# Nanobody design against a cyanobacterial peptidase A2 domain

The target is a peptidase A2 domain-containing protein from Cyanophyceae.

Target sequence: MGEVRVTVKLINATDEKLINRGLLNPNLLRVYETQALVDTGATHAVIPMNIVQLLGLKISGQQIAEFADSRQEVVGLTSSVIIQIEGLDTIQTALVTGSEVLIGQTVLEDLNLLVDCRGERLTLNSKTS

Starting nanobody, numbered sequentially along the chain: DVQLQESGGGLVQAGGSLRLSCAASGSTSSIRAMGWWRQAPGKEREFVARINIRYLTDLADSVKGRFTISIDSAENTLALQMNRLKPEDTAVYYCFAQLKRVYWGQGTQVTVSS

Folding the sequences together gives this model.
């Protein structure tokens, strides 16, 4: 069974809010597009520190993260980030760690996405809300 | 709650143009973005285009340069201008509105003949 990866657009949620209120020029919206690994064993999304910095996200909290090798560390939580997949989005906080973006269960549930492991892709649940 | 009504679908020859419309009603002040997905027969739905309320746009690579998305915020009407249509653009086109959750329209059929 191969890895499932999806193109995601990460957007600074504070920037979008200010733009929608007419308080920030839309050209200043901080956005980062990348391939994210889908990890159904993870609850929260994960964003590496370099991408957090590029997006101008703040570290607004902390959480203990447990990794696959049973290692634990205290990691930061981002300020609100919009995670957009195929034009649909959800507003999340993300764990700040690792070297690549991970999509966990909170994103999949909010967007009503199913993991197709054989096809190595995400599909929209046919019973959309 | 938001209700979406699509219109403008139909039959067109390859190379032709169509303009789809989607009128939004209800709690429209909460809309953050609107857009289009499409579903060809026997295929999964796929993203086509999205526009944020302040006219920021995203287009799928397959339609870039051919489709233009716009919104008339005074009338809460979304439009998709489709130019240089190809047979592979044949699909039911669904309007969506992004609030806290996503609302969908009923769909409008676009058929592109060769």
């Amino acid at each position: 069974m191969g890895e499932v990866r999806v193109t995601v657009k990460l957007i600074n949620a504070t920037d979008e809010k200010l733009i929608n209120r007419g308080l920030l020029n839309p050209n200043l919206l901080r956005v980062y597009e990348t391939q994210a690994l889908v990890d159904t064993g993870a609850t929260h999304a994960v964003i590496p520190m370099n991408i957090v910095q590029l997006l101008g996200l703040k570290i607004s909290g902390q959480q203990i993260a447990e990794f696959a090798d049973s290692r634990q560390e205290v990691v930061g939580l981002t300020s609100s980030v919009i995670i957009q997949i195929e034009g649909l989005d959800t507003i999340q906080t993300a764990l700040v760690t690792g070297s690549e973006v991970l999509i966990g269960q909170t994103v999949l549930e909010d967007l009503n996405l199913l993991v197709d492991c054989r096809g190595e892709r995400l599909t929209l649940n046919s019973k959309t809300s | 709650d938001v209700q979406l009504q699509e219109s403008g679908g139909g039959l067109v020859q390859a190379g032709g143009s169509l303009r789809l419309s989607c009128a939004a009603s209800g709690s429209t002040s909460s809309i953050r973005a609107m857009g289009w997905w499409r579903q060809a027969p026997g295929k999964e739905r796929e993203f086509v285009a999205r526009i944020n309320i302040r006219y920021l746009t995203d287009l799928a690579d397959s339609v870039k340069g051919r489709f233009t998305i716009s919104i008339d915020s005074a009338e809460n009407t979304l439009a998709l201008q489709m130019n240089r249509l190809k047979p592979e653009d044949t699909a039911v086109y669904y309007c969506f509105a992004q609030l806290k959750r996503v609302y969908w329209g009923q769909g409008t059929q676009v058929t592109v003949s060769s």

All structures and binding effects described here are predicted by computation, not measured in a laboratory.

## 1. Ile53Val + Val102Ala

Ile53Val + Val102Ala outperforms the starting design in silico and becomes the parent. In CDR2, Ile53 has no stable partner, whereas the shorter valine rests against the target's Ile19, a suitable hydrophobic match. In CDR3, alanine gives up most of Val102's contact with target Leu88. The binder also loses Trp37's hydrogen bond to the Glu86 backbone and Arg54's contact with Asn20. The new contact may outweigh these losses, but neither change is tested alone.

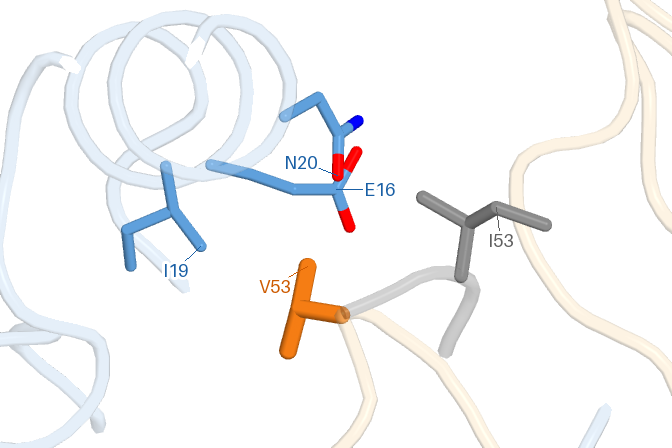
Ile53Val beside target Glu16, Ile19 and Asn20, with the old side chain gray, the new one orange and target residues blue. Each close-up shows one of several predicted models, with close polar atoms joined by dashes; the text counts only contacts that most of the models share.

## 2. Tyr55Phe

Tyr55Phe is predicted to diminish binding, and the parent stays. Tyr55 in CDR2 lies against the target's Pro26, while phenylalanine finds no lasting contact. Only a hydroxyl distinguishes them, so that group may help position the ring.

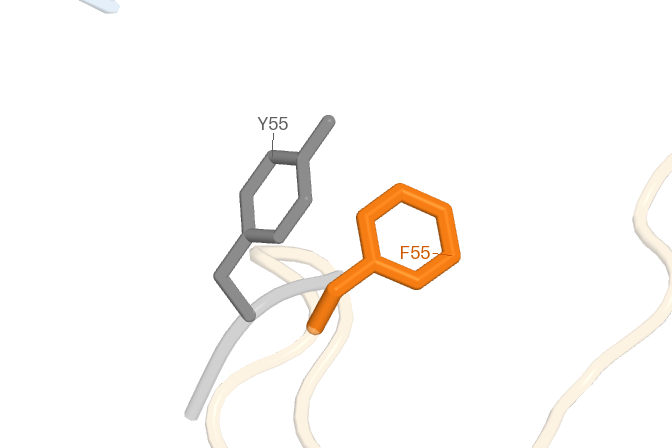
Tyr55Phe, with the old binder superimposed on the new pose and no target residue near enough to draw.

## 3. Arg50Asn

Arg50Asn gives a large predicted loss and is discarded. Arg50 in CDR2 forms a salt bridge with the target's Asp89, hydrogen-bonds to its Gly87 backbone and lies along Gln84 and Gly87. The variant cannot be placed reliably on the target, probably because asparagine lacks both the reach and the positive charge.

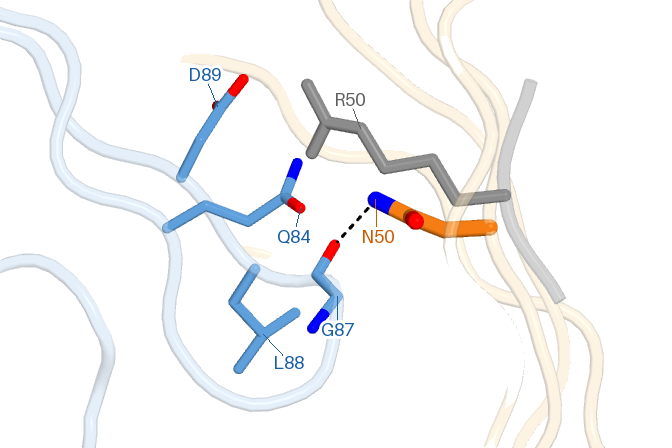
Arg50Asn with target Gln84, Gly87, Leu88 and Asp89.

## 4. Tyr55Phe + Asp58Phe

Tyr55Phe + Asp58Phe underperforms the parent by a wide margin in silico and is dropped. The ring at binder position 55 moves from the target's Pro26 to Ile19. Asp58, also in CDR2, makes a salt bridge with target Lys9 and a hydrogen bond with Gln84, but phenylalanine only grazes them. Since Tyr55Phe alone costs less, losing these polar interactions probably deepens the deficit.

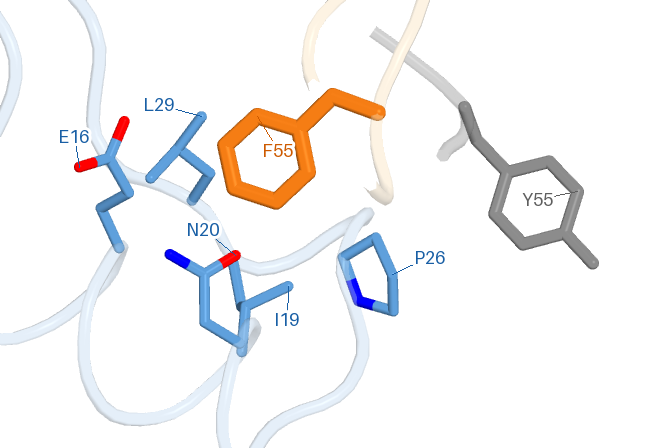
Tyr55Phe with target Glu16, Ile19, Asn20, Pro26 and Leu29.

## 5. Asn52Val

Asn52Val is predicted to diminish binding sharply, so the parent is kept. Asn52 in CDR2 only brushes the target's Glu16, yet the variant has no dependable binding mode. The contacts do not explain this; a branched, nonpolar side chain may disturb the loop's shape.

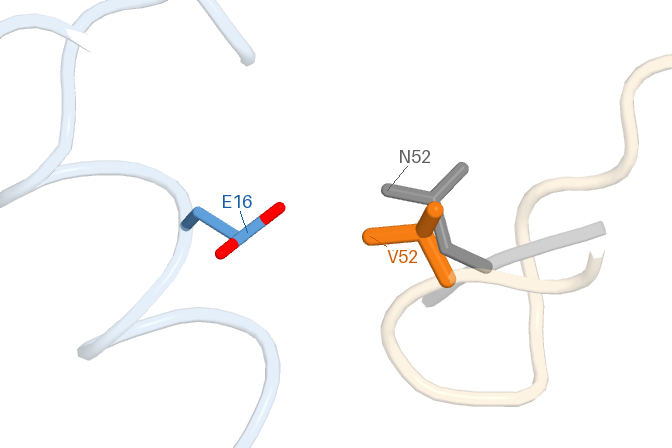
Asn52Val near target Glu16.

## 6. Arg50Val

With Arg50Val, the predicted loss is again large, and the change is rejected. Valine can neither pair with the target's Asp89 nor donate a side-chain hydrogen bond to its Gly87 backbone, and the model settles on no clear complex. A small hydrophobic group appears no more useful here than a small polar one.

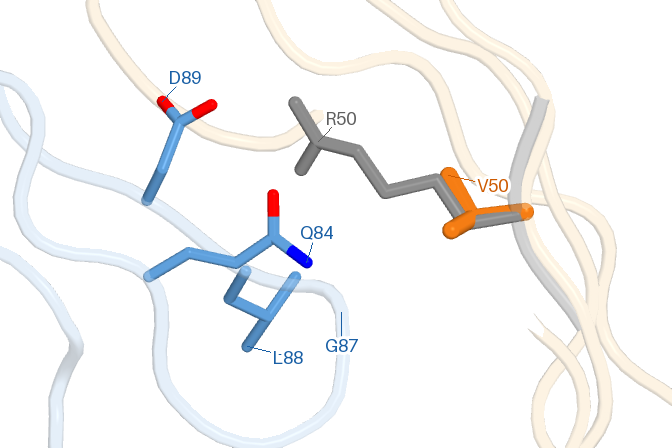
Arg50Val superimposed on the parent's pose, with target Gln84, Gly87, Leu88 and Asp89.

## 7. Arg50Tyr

Arg50Tyr greatly underperforms in silico, leaving the parent in place. Tyrosine offers bulk and a hydrogen-bond donor, but the binder's placement is still uncertain. All three replacements remove the positive charge facing target Asp89, which suggests that this charge, along with arginine's shape, anchors the complex.

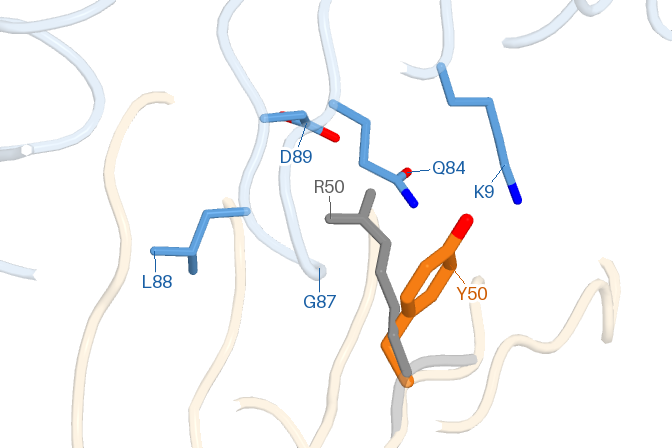
Arg50Tyr superimposed on the parent's pose, with target Lys9, Gln84, Gly87, Leu88 and Asp89.

## 8. Lys100Asp

Lys100Asp is predicted to boost binding and gives the new parent. Neither side chain holds a steady target contact from this CDR3 position. The differences appear in CDR2: Arg54 regains the target's Asn20, and Tyr55 leaves Pro26 to lie against Glu16 and hydrogen-bond to it. The charge reversal presumably acts indirectly, perhaps through loop conformation.

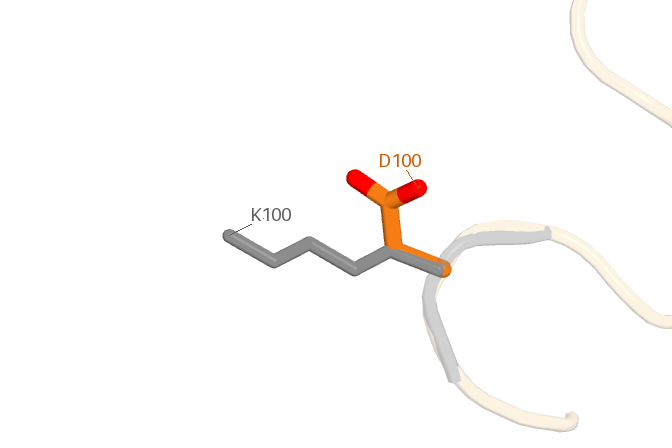
Lys100Asp, with no target residue near enough to draw.

## 9. Gln98Asn

Gln98Asn brings a predicted gain and is carried forward. Gln98 in CDR3 contacts the target's Asp89 and hydrogen-bonds to its backbone. Asparagine, one methylene shorter, keeps these interactions, adds hydrogen bonds to the Gly87 backbone and Asp89 side chain, and rests against Leu88. The compact amide seems to fit this turn of the target more closely.

The binder also shifts. Its Arg32 reaches target Ile91, its Trp37 reaches Leu113, and its Glu44 moves from Thr123 to Arg121. Meanwhile, Arg50 loses contact with target Gln84, and Tyr55 its hydrogen bond to Glu16.

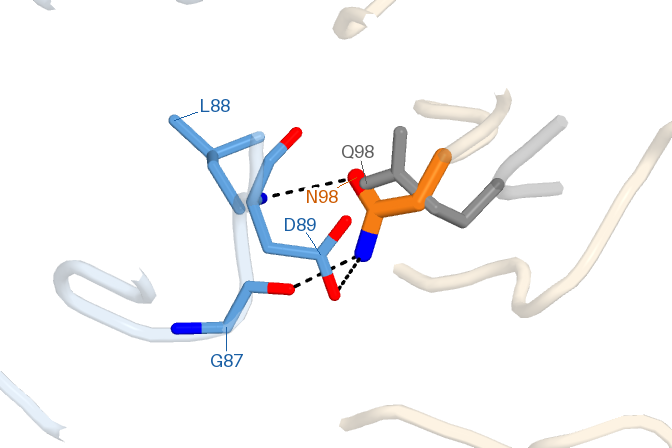
Gln98Asn with target Gly87, Leu88 and Asp89.

## 10. Leu99Ser

Leu99Ser underperforms the parent in silico and is set aside. Leu99 in CDR3 only skims the target's Asp89 and Ile91, and serine keeps just the faint Ile91 contact. However, the neighboring binder residue, Asp100, loses a backbone-to-backbone hydrogen bond with Ile91. Leucine may therefore help hold the loop in position.

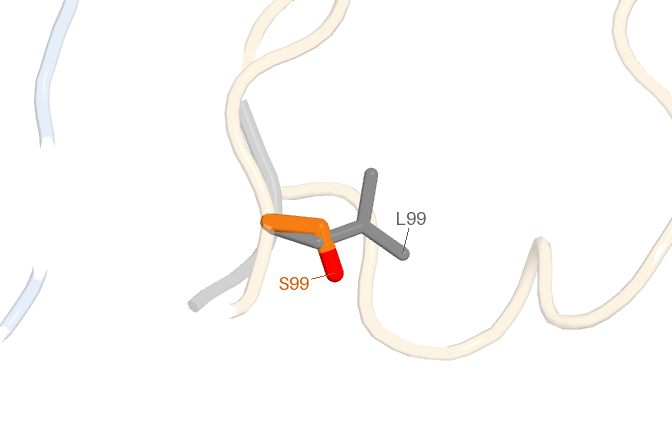
Leu99Ser, with no target residue close enough to appear.

## 11. Leu99Thr

A predicted loss also follows Leu99Thr, which is not adopted. Threonine retains only a marginal contact with target Asp89. The binder's Asp100 gains contact with Ile91, but Asn98 loses a hydrogen bond to Asp89, and Arg101 loses one to the Glu109 backbone. Both small polar replacements thus cost neighboring hydrogen bonds, consistent with leucine supporting CDR3.

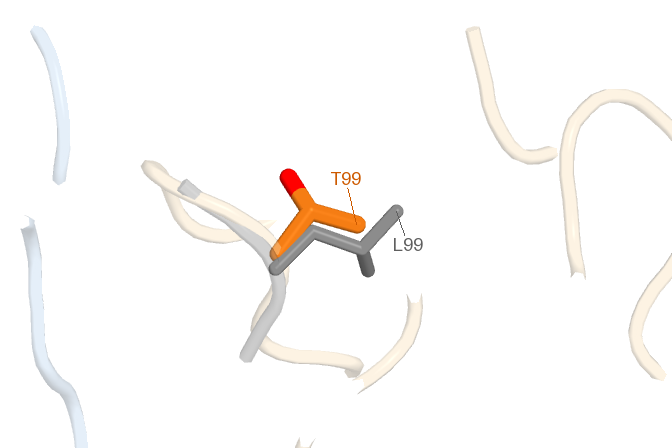
Leu99Thr, with no target residue within drawing distance.

## 12. Asn98Lys + Asp100Val

Asn98Lys + Asp100Val is predicted to diminish binding severely, and the parent stands. In the parent, Asn98 hydrogen-bonds to target Gly87 and Asp89, while Asp100 uses its backbone to bond with Thr90 and Ile91. The variant yields no trustworthy arrangement. Lysine may be too long for the asparagine's site, and valine may reshape the loop, but their effects cannot be separated.

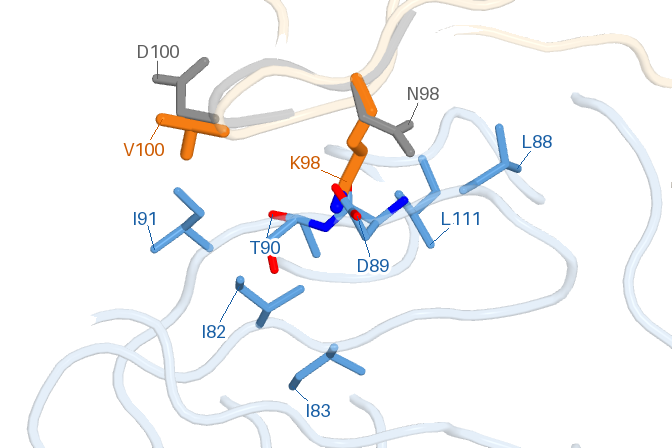
Asn98Lys + Asp100Val superimposed on the parent's pose, with target Ile82, Ile83, Leu88, Asp89, Thr90, Ile91 and Leu111.

## 13. Arg101Ser

Arg101Ser produces a large predicted loss and is not kept. Arg101 in CDR3 lies against the target's Asp110, forms a salt bridge with it and hydrogen-bonds to the Glu109 backbone. Serine, short and neutral, scarcely reaches Asp89 and Asp110.

Although the binder's Arg54 gains a hydrogen bond to the Asn20 backbone, Trp37 leaves Leu113, and Asp100 and Trp104 lose bonds to the backbones of Ile91 and Leu111, respectively. The arginine probably secures this whole side of the interface.

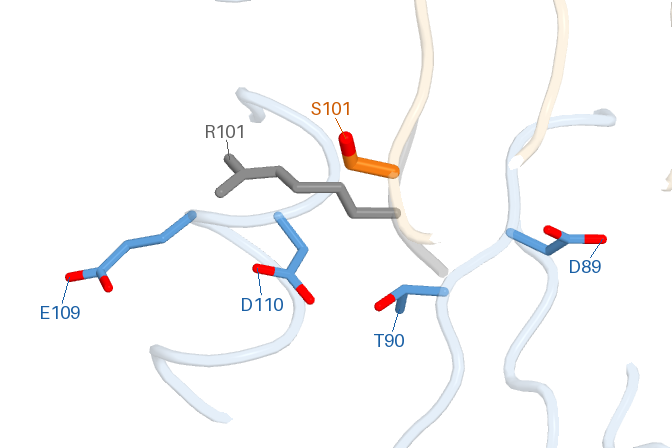
Arg101Ser with target Asp89, Thr90, Glu109 and Asp110.

## 14. Phe96Leu

Phe96Leu underperforms heavily in silico, so the parent is unchanged. Phe96 in CDR3 covers the target's Gly87 and Leu88; with leucine, no convincing complex emerges. Hydrophobicity alone seems insufficient, perhaps because a flat ring better covers the backbone exposed at glycine.

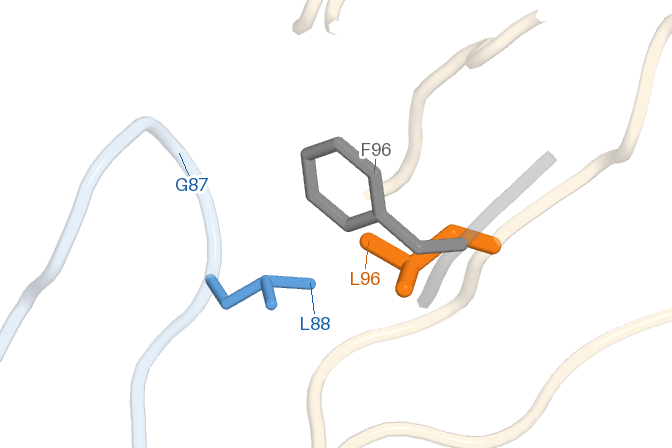
Phe96Leu with target Gly87 and Leu88.

## 15. Asn98Leu

For Asn98Leu the predicted loss is large, and the parent is retained. Leucine resembles asparagine in shape and still contacts the target's Leu88, but cannot make the amide's hydrogen bonds to Gly87 and Asp89. The binder shifts, its Arg32 leaving Ile91 and its Trp37 losing both Leu113 and the bond to the Glu86 backbone. This supports a need for hydrogen bonding at position 98.

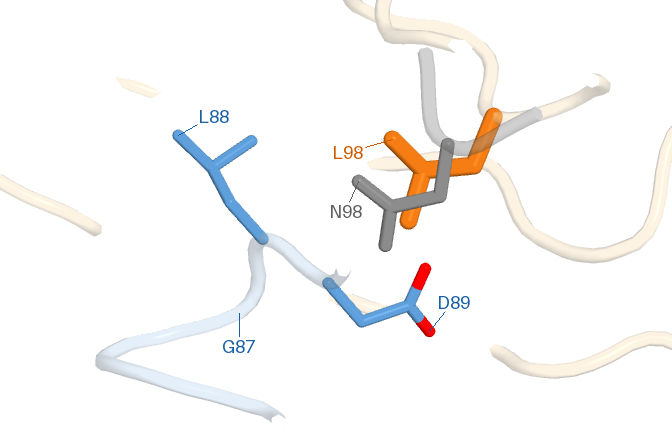
Asn98Leu with target Gly87, Leu88 and Asp89.

## What the predictions favor

The best design comes from step 9 and carries Ile53Val + Gln98Asn + Lys100Asp + Val102Ala. It far outperforms the start in silico, and its interface is predicted with confidence.

Final sequence: DVQLQESGGGLVQAGGSLRLSCAASGSTSSIRAMGWWRQAPGKEREFVARINVRYLTDLADSVKGRFTISIDSAENTLALQMNRLKPEDTAVYYCFANLDRAYWGQGTQVTVSS

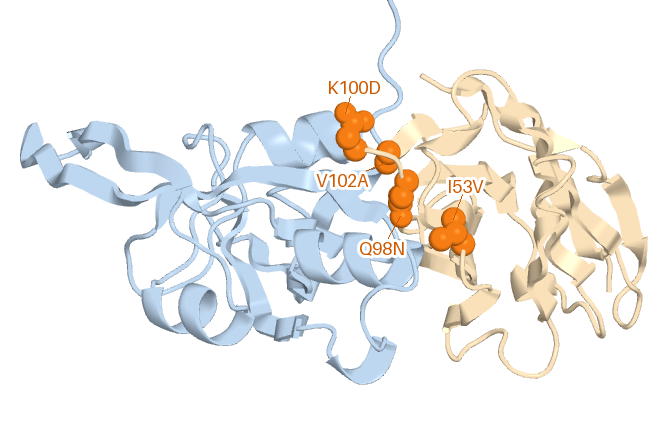
The final complex, with the target pale blue, the binder pale orange and side chains that differ from the start shown as orange spheres.

The predictions favor a binder centered on the target's Glu86 to Asp89 segment. Binder Arg50 pairs with Asp89, a short amide at 98 bonds to Gly87 and Asp89, and an aromatic ring at 96 covers Gly87 and Leu88. Arg101 supplies another long, positive side chain, facing target Asp110.

Several binder residues contribute contacts but are untested. Arg32 pairs with target Glu16 and Asp89, while framework Trp37, Phe47, Tyr94 and Trp104 together cover Glu86 to Leu88, Leu113 and Leu124.

Around this core, the models favor Asn52, Tyr55, Leu99 and Asp100, apparently for indirect reasons, and the smaller Val53 and Ala102 as a pair. Asp58 seems worth keeping, although its early contacts are absent from the final interface. The predictions argue against neutral replacements for Arg50 or Arg101, leucine at 96 or 98, and treating a residue as dispensable because it makes little direct contact.